# Point mutations in a nanobody against a DUF2384 domain-containing protein

The target is a DUF2384 domain-containing protein from Gammaproteobacteria.

Target sequence: MVMPRRLIMTSSTARVFRPSRRHKKGKGRGGFDPAGIFARLGLVASNREELVAEIRHGLPVNVIDKLTKELAISQQVLLQIIALPTATLTRRRAQKRLTPQESDRVYRVATAYRAALQLFEGDSEAARHWLTEPAKALGGNTPLQHLDTEAGADEVQDLIGRLEHGVIT

Starting nanobody, numbered sequentially along the chain: QVQLQESGGGLVQPGGSLRLSCAASGSIFRYARVGWYRQAPGKQREPVAISTPRGTTYYAEPVKGRFTISRDNAQNKVYLQMNSLKPEDTAVYYCWLLDMLDPSESWGQGTQVTVSS

Computed backbone of the complex, before any changes:
């Protein structure tokens, strides 16, 4: 075995590379929304069960506006990712809520943003840049573009996980 | 892809100090994890200190309190201040960079640090 460096680095350096334990002192709510991302989007949830209930009820339509602001992207870009036509959004604004299916797609994007923000330790400019930069690991697509399917979102989350642990494959 | 050049190694007595420097090419340094690994004769390369893009620092247990990593994103440089050096710190020190935008590792050629009485 020439180099178990990846395994040794993961096992022996895991504590060296894991700042979140030291920076999360004083967080007493179990870390459900540690960066406050869901709260900033207007989601009233303190745990996963409440979040699922919010999604099943349908998220408030203004989550679209809040998420585009958080990501610093146009509404058109977000609507393409969540497959929400402009005419449909107009109807949702009159109804004031998204459907559960639309809400789930919004949650998928919000979750990826939260993970990217954690990767860059709260640096929103770096997280946004990462999400919009083409990556060879994603076949030349941006992480944001990959969020249009569950499989693509899983790929983005896996990539973030590899980056958080210093693993390159 | 990214080229890394170390400097500052040398021979020093126990208890002495050295400062390693590493210059990185390219524009991605701000978005990279950067740091130092070392390899002693007959041993595997091991992490020493790492700085995240935001400037959070991590240290291997044997060097905590003695070594300080710092980075200069404006000049694409990372430094390792090594104080209270011990013979056990004798190794080749490598600059390391993880490009987080288009994930890949880059390594310097290494600089020798020898701590000897």
């Amino acid at each position: 075995m020439v180099m178990p460096r990846r395994l040794i680095m993961t096992s022996s350096t895991a504590r060296v590379f894991r700042p979140s334990r030291r920076h999360k002192k004083g967080k007493g709510r179990g870390g459900f929304d540690p960066a406050g991302i869901f709260a900033r989007l207007g989601l009233v949830a303190s745990n996963r069960e409440e979040l699922v209930a919010e999604i099943r009820h349908g998220l408030p339509v203004n989550v679209i506006d809040k998420l585009t602001k958080e990501l610093a992207i146009s509404q058109q870009v977000l609507l393409q990712i969540i497959a929400l036509p402009t005419a449909t959004l107009t109807r949702r604004r009159a109804q004031k809520r998204l459907t559960p299916q639309e809400s789930d797609r919004v949650y998928r994007v919000a979750t990826a943003y939260r993970a990217a923000l954690q990767l860059f330790e709260g640096d929103s400019e770096a997280a946004r840049h990462w999400l919009t930069e083409p990556a060879k690991a994603l076949g030349g697509n941006t992480p944001l573009q990959h969020l249009d399917t569950e499989a693509g979102a899983d790929e983005v989350q896996d990539l973030i996980g590899r980056l958080e642990h210093g693993v390159i494959t | 892809q990214v080229q890394l050049q170390e400097s500052g190694g040398g021979l020093v007595q126990p208890g002495g100090s050295l400062r390693l420097s590493c210059a990185a090419s390219g524009s991605i340094f701000r978005y990279a994890r950067v740091g130092w690994y070392r390899q002693a004769p007959g041993k595997q390369r091991e992490p020493v200190a790492i700085s995240t893009p935001r400037g959070t620092t991590y240290y291997a247990e044997p060097v905590k309190g003695r070594f300080t990593i710092s980075r200069d994103n404006a000049q694409n440089k990372v430094y390792l201040q090594m104080n209270s050096l011990k013979p056990e710190d004798t190794a080749v020190y490598y600059c390391w960079l993880l490009d987080m935008l288009d994930p890949s590792e880059s390594w310097g050629q290494g600089t020798q640090v020898t701590v000897s009485s």

All structures and binding effects described here are computed, not measured.

## Thr52 to Tyr

With Thr52 changed to Tyr, the binder is predicted to fall far short of the parent sequence. Thr52, in CDR2, hydrogen-bonds to target Glu121 and rests against it. The mutant cannot be placed reliably on the target, perhaps because an aromatic ring cannot put its hydroxyl where the small threonine does.

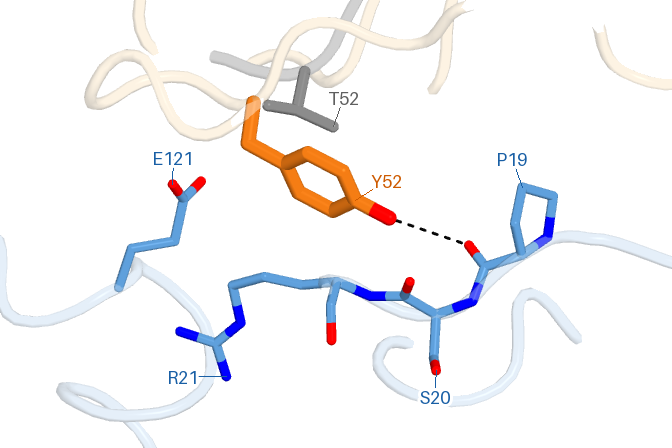
Thr52 to Tyr, with the old side chain in gray, the new one in orange, and target Pro19, Ser20, Arg21 and Glu121 in blue. Each close-up shows one of several predicted models, with close polar atoms joined by dashes; the discussion ignores those that don't recur across predictions.

## Arg54 to Phe

The prediction for Arg54 to Phe is severely impaired binding. This CDR2 arginine hydrogen-bonds to the backbone of target Glu121 and Gly122 and lies against Glu121 and Asp123. Phenylalanine offers this acidic loop neither side-chain donors nor positive charge, which may explain why no dependable binding mode emerges.

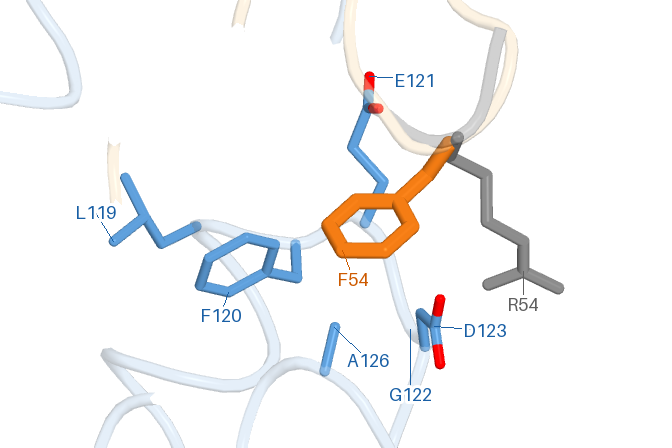
Arg54 to Phe, overlaid on the parent pose beside target Phe120, Glu121, Gly122 and Asp123.

## Pro53 to Arg

If Pro53 is mutated to Arg, the binder is expected to bind much less strongly. Pro53, in CDR2, sits against target Phe120, and the mutant's position on the target is uncertain. A long, charged side chain is probably a poor substitute for a compact ring that also restrains the loop.

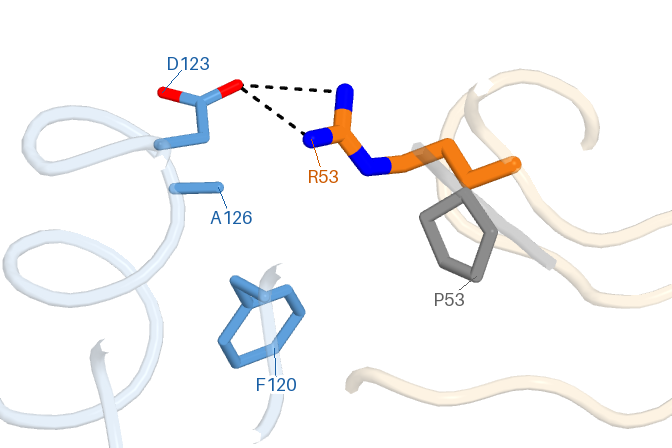
Pro53 to Arg, near target Phe120, Asp123 and Ala126.

## Leu98 to Asp

Mutating Leu98 to Asp brings a steep decline in predicted binding. Leu98, in CDR3, makes a hydrophobic contact with target Ile168. The mutant yields no trustworthy complex, plausibly because a carboxylate is costly to bury beside a nonpolar surface.

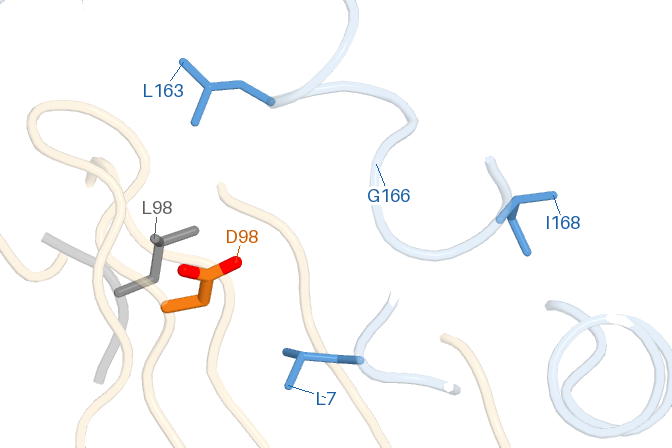
Leu98 to Asp, near target Leu7, Leu163, Gly166 and Ile168.

## Arg30 to Lys

For modelled binding, Arg30 to Lys is very harmful. Arg30, in CDR1, forms salt bridges with target Asp123 and Glu125. Lysine keeps the charge, yet the mutant has no well-defined placement, suggesting that arginine's broad guanidinium group matters for engaging both carboxylates.

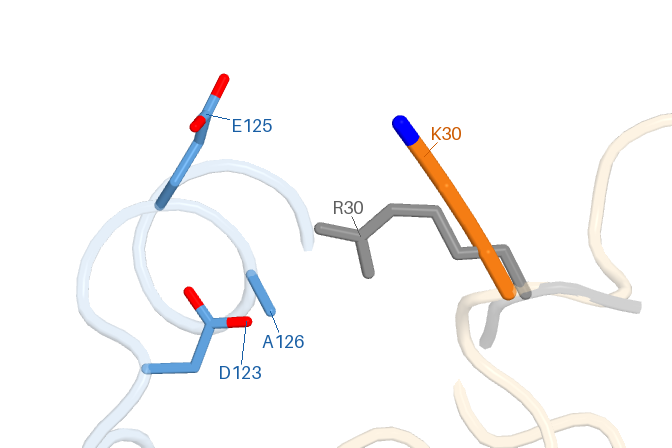
Arg30 to Lys, near target Asp123, Glu125 and Ala126.

## Thr52 to Pro

With Pro in place of Thr52, the binder greatly underperforms the parent sequence in the prediction, and no reliable complex is found. Proline removes the hydroxyl that bonds to target Glu121 and may also distort CDR2. Together with the tyrosine result, this points to a need for a small hydrogen-bond donor.

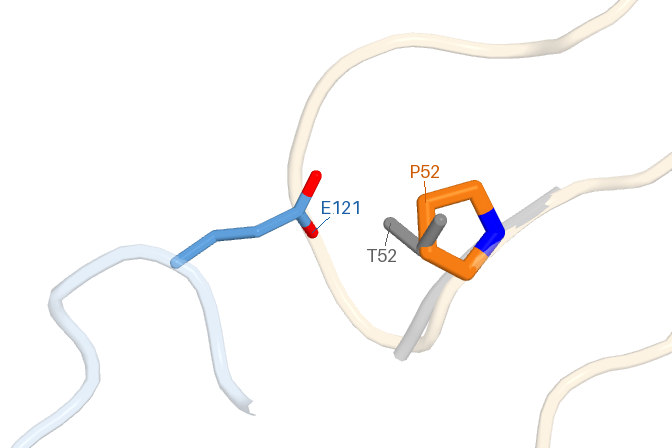
Thr52 to Pro, overlaid on the parent pose beside target Glu121.

## Ser104 to His

The computed result for Ser104 to His is impaired binding. At this CDR3 position, both residues only graze target Ile168. The binder shifts and its Met100 gains a contact with target Phe120, so the contacts do not explain the decline.

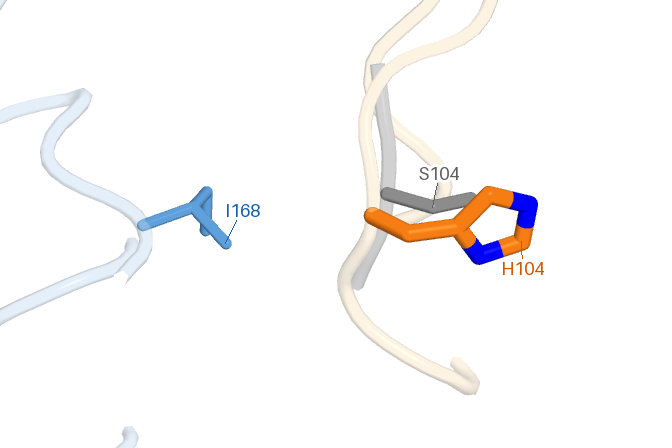
Ser104 to His, near target Ile168.

## Arg54 to His

If Arg54 is changed to His, predicted binding becomes far weaker, and the mutant cannot be positioned with confidence. Histidine is shorter and mostly neutral, so it probably cannot reproduce arginine's hydrogen bonds to the backbone of target Glu121 and Gly122.

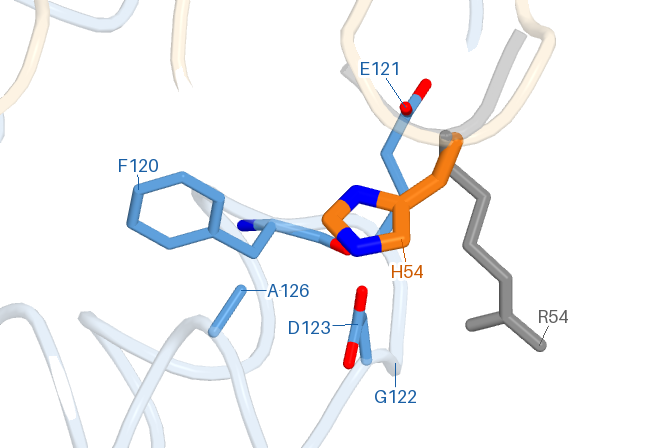
Arg54 to His, overlaid on the parent pose beside target Phe120, Glu121, Gly122 and Asp123.

## Asp99 to Asn

Introducing Asp99 to Asn gives an improvement in predicted binding. Neither residue at this CDR3 position holds a steady contact with the target, but the binder shifts and its Met100 now meets target Phe120. That contact also appears in the weaker His104 mutant, so it is unlikely to be the whole explanation. Removing a negative charge may help indirectly, by changing the loop's shape or electrostatics. This mutant becomes the parent sequence.

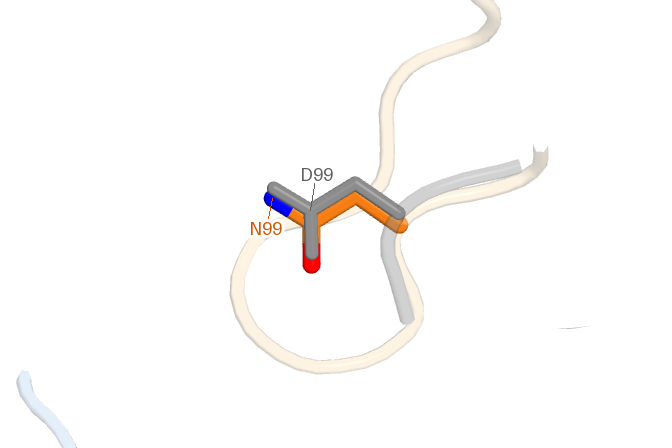
Asp99 to Asn, with no target residue close enough to be drawn.

## Pro103 to Thr

Pro103 to Thr is highly detrimental to computed binding. In the current parent, this CDR3 proline nestles against target Leu159, Leu163 and Ile168, whereas threonine only brushes these residues and Ala137. As the binder moves, its Pro53 leaves target Phe120, its Arg54 loses the bond to target Gly122, and its Asp102 leaves target Ala135, although its Arg30 gains packing against target Glu125. The rigid, nonpolar ring probably both fits the hydrophobic patch and helps set the binder's orientation.

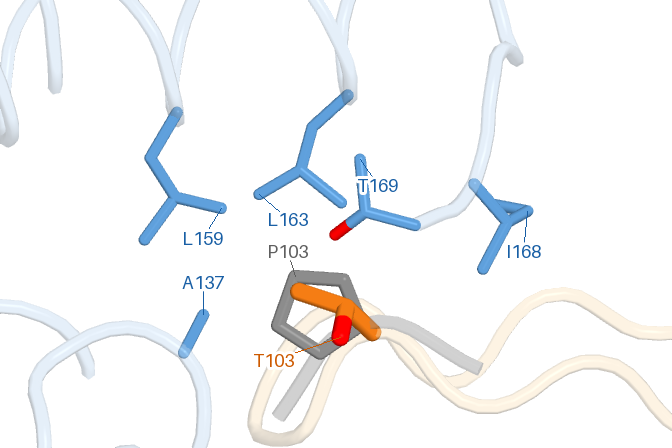
Pro103 to Thr, near target Ala137, Leu159, Leu163 and Ile168.

## Arg54 to His

With Arg54 changed to His, now alongside Asn99, the binder is predicted to perform far below the parent sequence. This time a shifted complex is obtained, in which histidine touches only target Glu121. Both backbone hydrogen bonds and the contact with target Asp123 are gone, supporting the inference that arginine's reach and donors are needed.

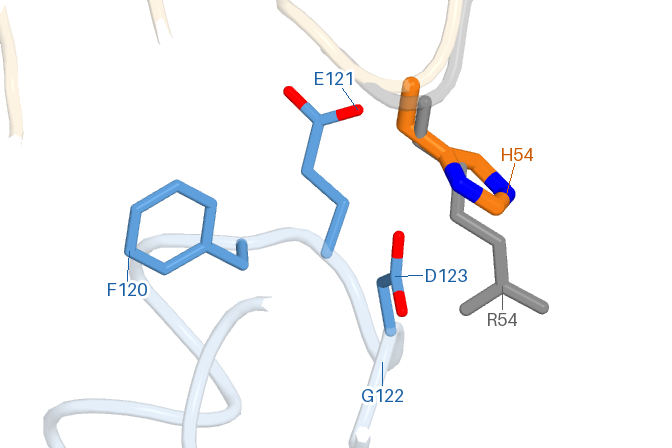
Arg54 to His, near target Phe120, Glu121, Gly122 and Asp123.

## Leu101 to Asn

The prediction for Leu101 to Asn is improved binding. Leu101, in CDR3, lies against target His129 and Trp130. Asparagine keeps the Trp130 contact and adds a hydrogen bond to that residue's backbone. In the adjusted pose, binder Asp102 gains a backbone-to-backbone hydrogen bond with target Ala137 but leaves target Ala135, and binder Met100 leaves target Leu163. The new hydrogen bonds appear to outweigh the lost packing. Asn101 joins Asn99 in the parent sequence.

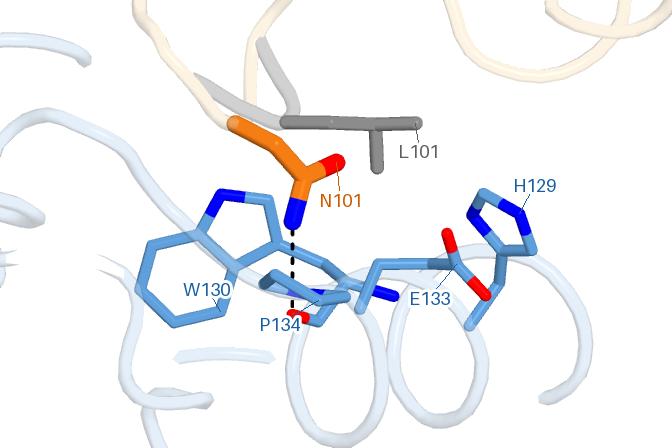
Leu101 to Asn, near target His129, Trp130, Glu133 and Pro134.

## Leu98 to Phe

If Leu98 is replaced by Phe, the binder is expected to bind less strongly. Leu98 now only skims target Leu163, while phenylalanine presses against both Leu163 and Ile168. However, the binder shifts, and its Asn101 and Asp102 lose their hydrogen bonds to the backbone of target Trp130 and Ala137. The larger ring seems to gain packing at the expense of CDR3 alignment.

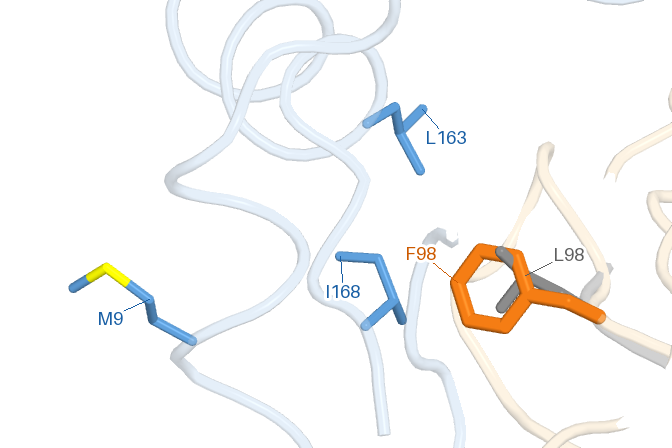
Leu98 to Phe, near target Met9, Leu163 and Ile168.

## Tyr31 to Thr

Changing Tyr31 to Thr produces a large drop in predicted binding. Tyr31, in CDR1, rests on the target helix at Ala126 and His129. In the shifted complex, threonine touches these as well as target Phe120 and Trp130, and binder Arg30, Met100 and Asn101 also gain packing. Binder Arg54, however, loses its hydrogen bond to target Gly122. That loss and the missing aromatic ring may contribute, but the contacts do not readily explain so large a drop.

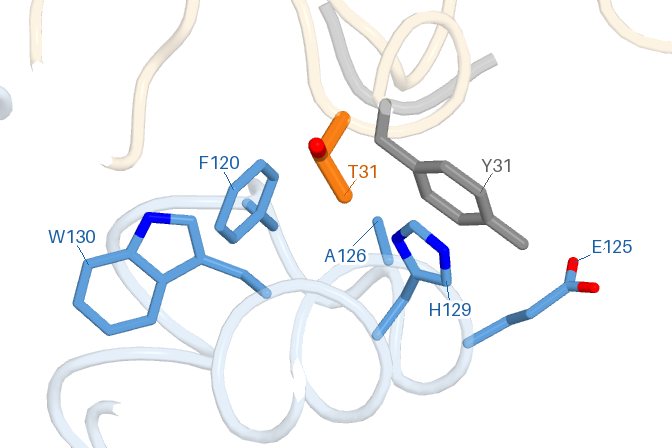
Tyr31 to Thr, near target Phe120, Ala126, His129 and Trp130.

## Arg30 to Gln

For predicted binding, Arg30 to Gln is harmful. The pose shifts, and the neutral glutamine makes no lasting target contact. Loss of the salt bridges to target Asp123 and Glu125 is the likely cause.

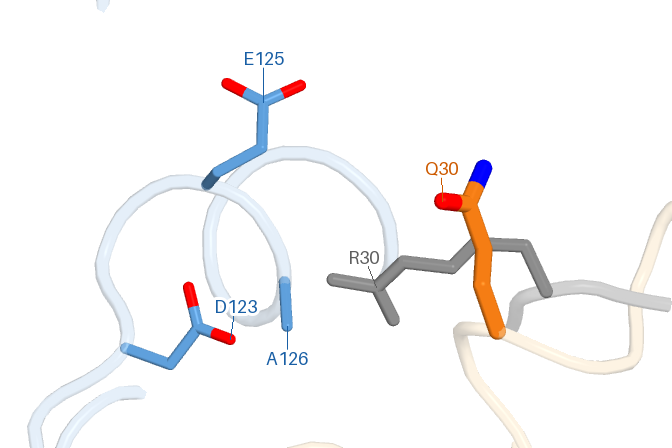
Arg30 to Gln, near target Asp123, Glu125 and Ala126.

## Pro53 to Phe

With Pro53 changed to Phe, the modelled binder underperforms the parent sequence. Phenylalanine keeps the contact with target Phe120 and also reaches Asp123 and Ala126, but the pose changes. Binder Arg54 trades both backbone hydrogen bonds for a salt bridge with target Asp123, which binder Arg30 loses. Although binder Met100 regains target Leu163, the added bulk appears to upset a more valuable polar network.

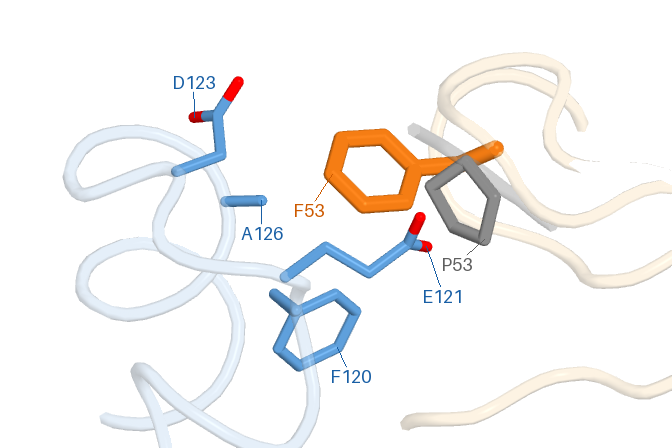
Pro53 to Phe, near target Phe120, Glu121, Asp123 and Ala126.

## Leu98 to Lys

The computed outcome for Leu98 to Lys is greatly impaired binding. The parent leucine lightly touches target Leu163, and the mutant has no credible bound arrangement. Since aspartate fares similarly, this hydrophobic neighbourhood seems to disfavor charge of either sign.

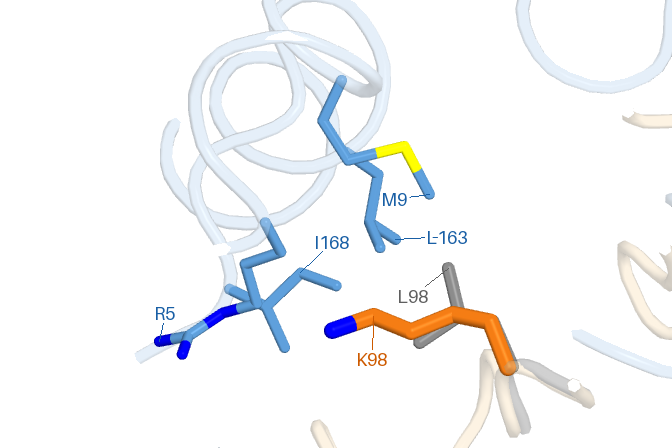
Leu98 to Lys, overlaid on the parent pose beside target Arg5, Met9, Leu163 and Ile168.

## Arg30 to Thr

If Arg30 is mutated to Thr, the binder is predicted to bind far less strongly. The salt bridges to target Asp123 and Glu125 disappear, and threonine finds no stable partner. The binder also slides along the target's N-terminal segment: its Pro47 moves from target Phe17 to Leu7, its Tyr58 exchanges target Pro19 for Met9, and its Tyr59 meets target Ala14. Arg30 may therefore help anchor the overall orientation.

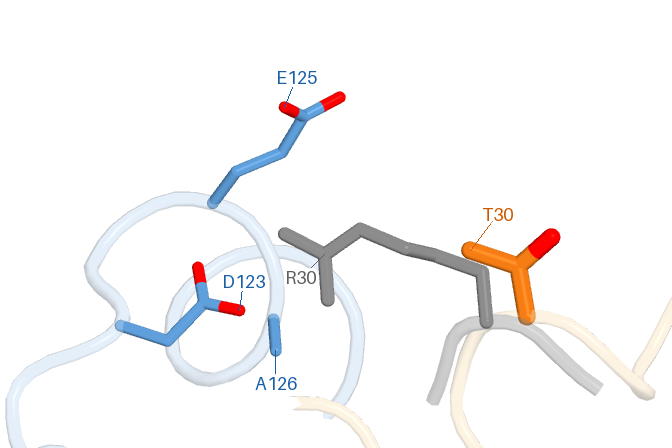
Arg30 to Thr, near target Asp123, Glu125 and Ala126.

## The resulting design and the target's preferences

The best design carries Asp99 to Asn and Leu101 to Asn. It is predicted to bind far better than the starting nanobody, and its interface is modelled with confidence.

Final sequence: QVQLQESGGGLVQPGGSLRLSCAASGSIFRYARVGWYRQAPGKQREPVAISTPRGTTYYAEPVKGRFTISRDNAQNKVYLQMNSLKPEDTAVYYCWLLNMNDPSESWGQGTQVTVSS

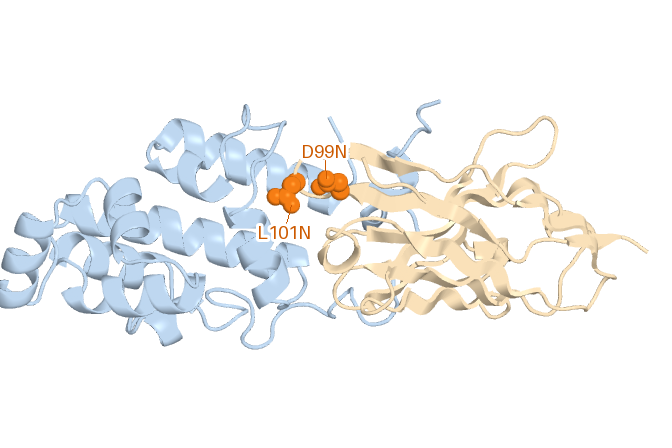
The whole final complex, with the target in pale blue, the binder in pale orange, and binder Asn99 and Asn101 as orange spheres.

Against the target's acidic stretch from Glu121 to Glu125, the predictions favor precisely placed donors: binder Arg30 for salt bridges, Arg54 for backbone hydrogen bonds, and the small Thr52 for bonding to target Glu121, alongside Thr56. Nearby, they favor the compact binder Pro53 on target Phe120 and the aromatic binder Tyr31 on target Ala126 and His129.

In CDR3, they favor a moderately sized nonpolar Leu98, a neutral Asn99, an Asn101 that bonds to the backbone of target Trp130, and Pro103 against target Leu159 and Leu163. Binder Arg33, Met100 and Asp102 add hydrogen bonds, and binder Pro47, Tyr58 and Ala60 cover target Phe17, although these positions, like Thr56, are untested.

The predictions argue against replacing binder Arg30 or Arg54, placing charge at position 98, enlarging positions 52, 53 or 98, and putting histidine at 104. Extra packing is a poor guide on this target when it comes at the cost of hydrogen bonds to the target's backbone.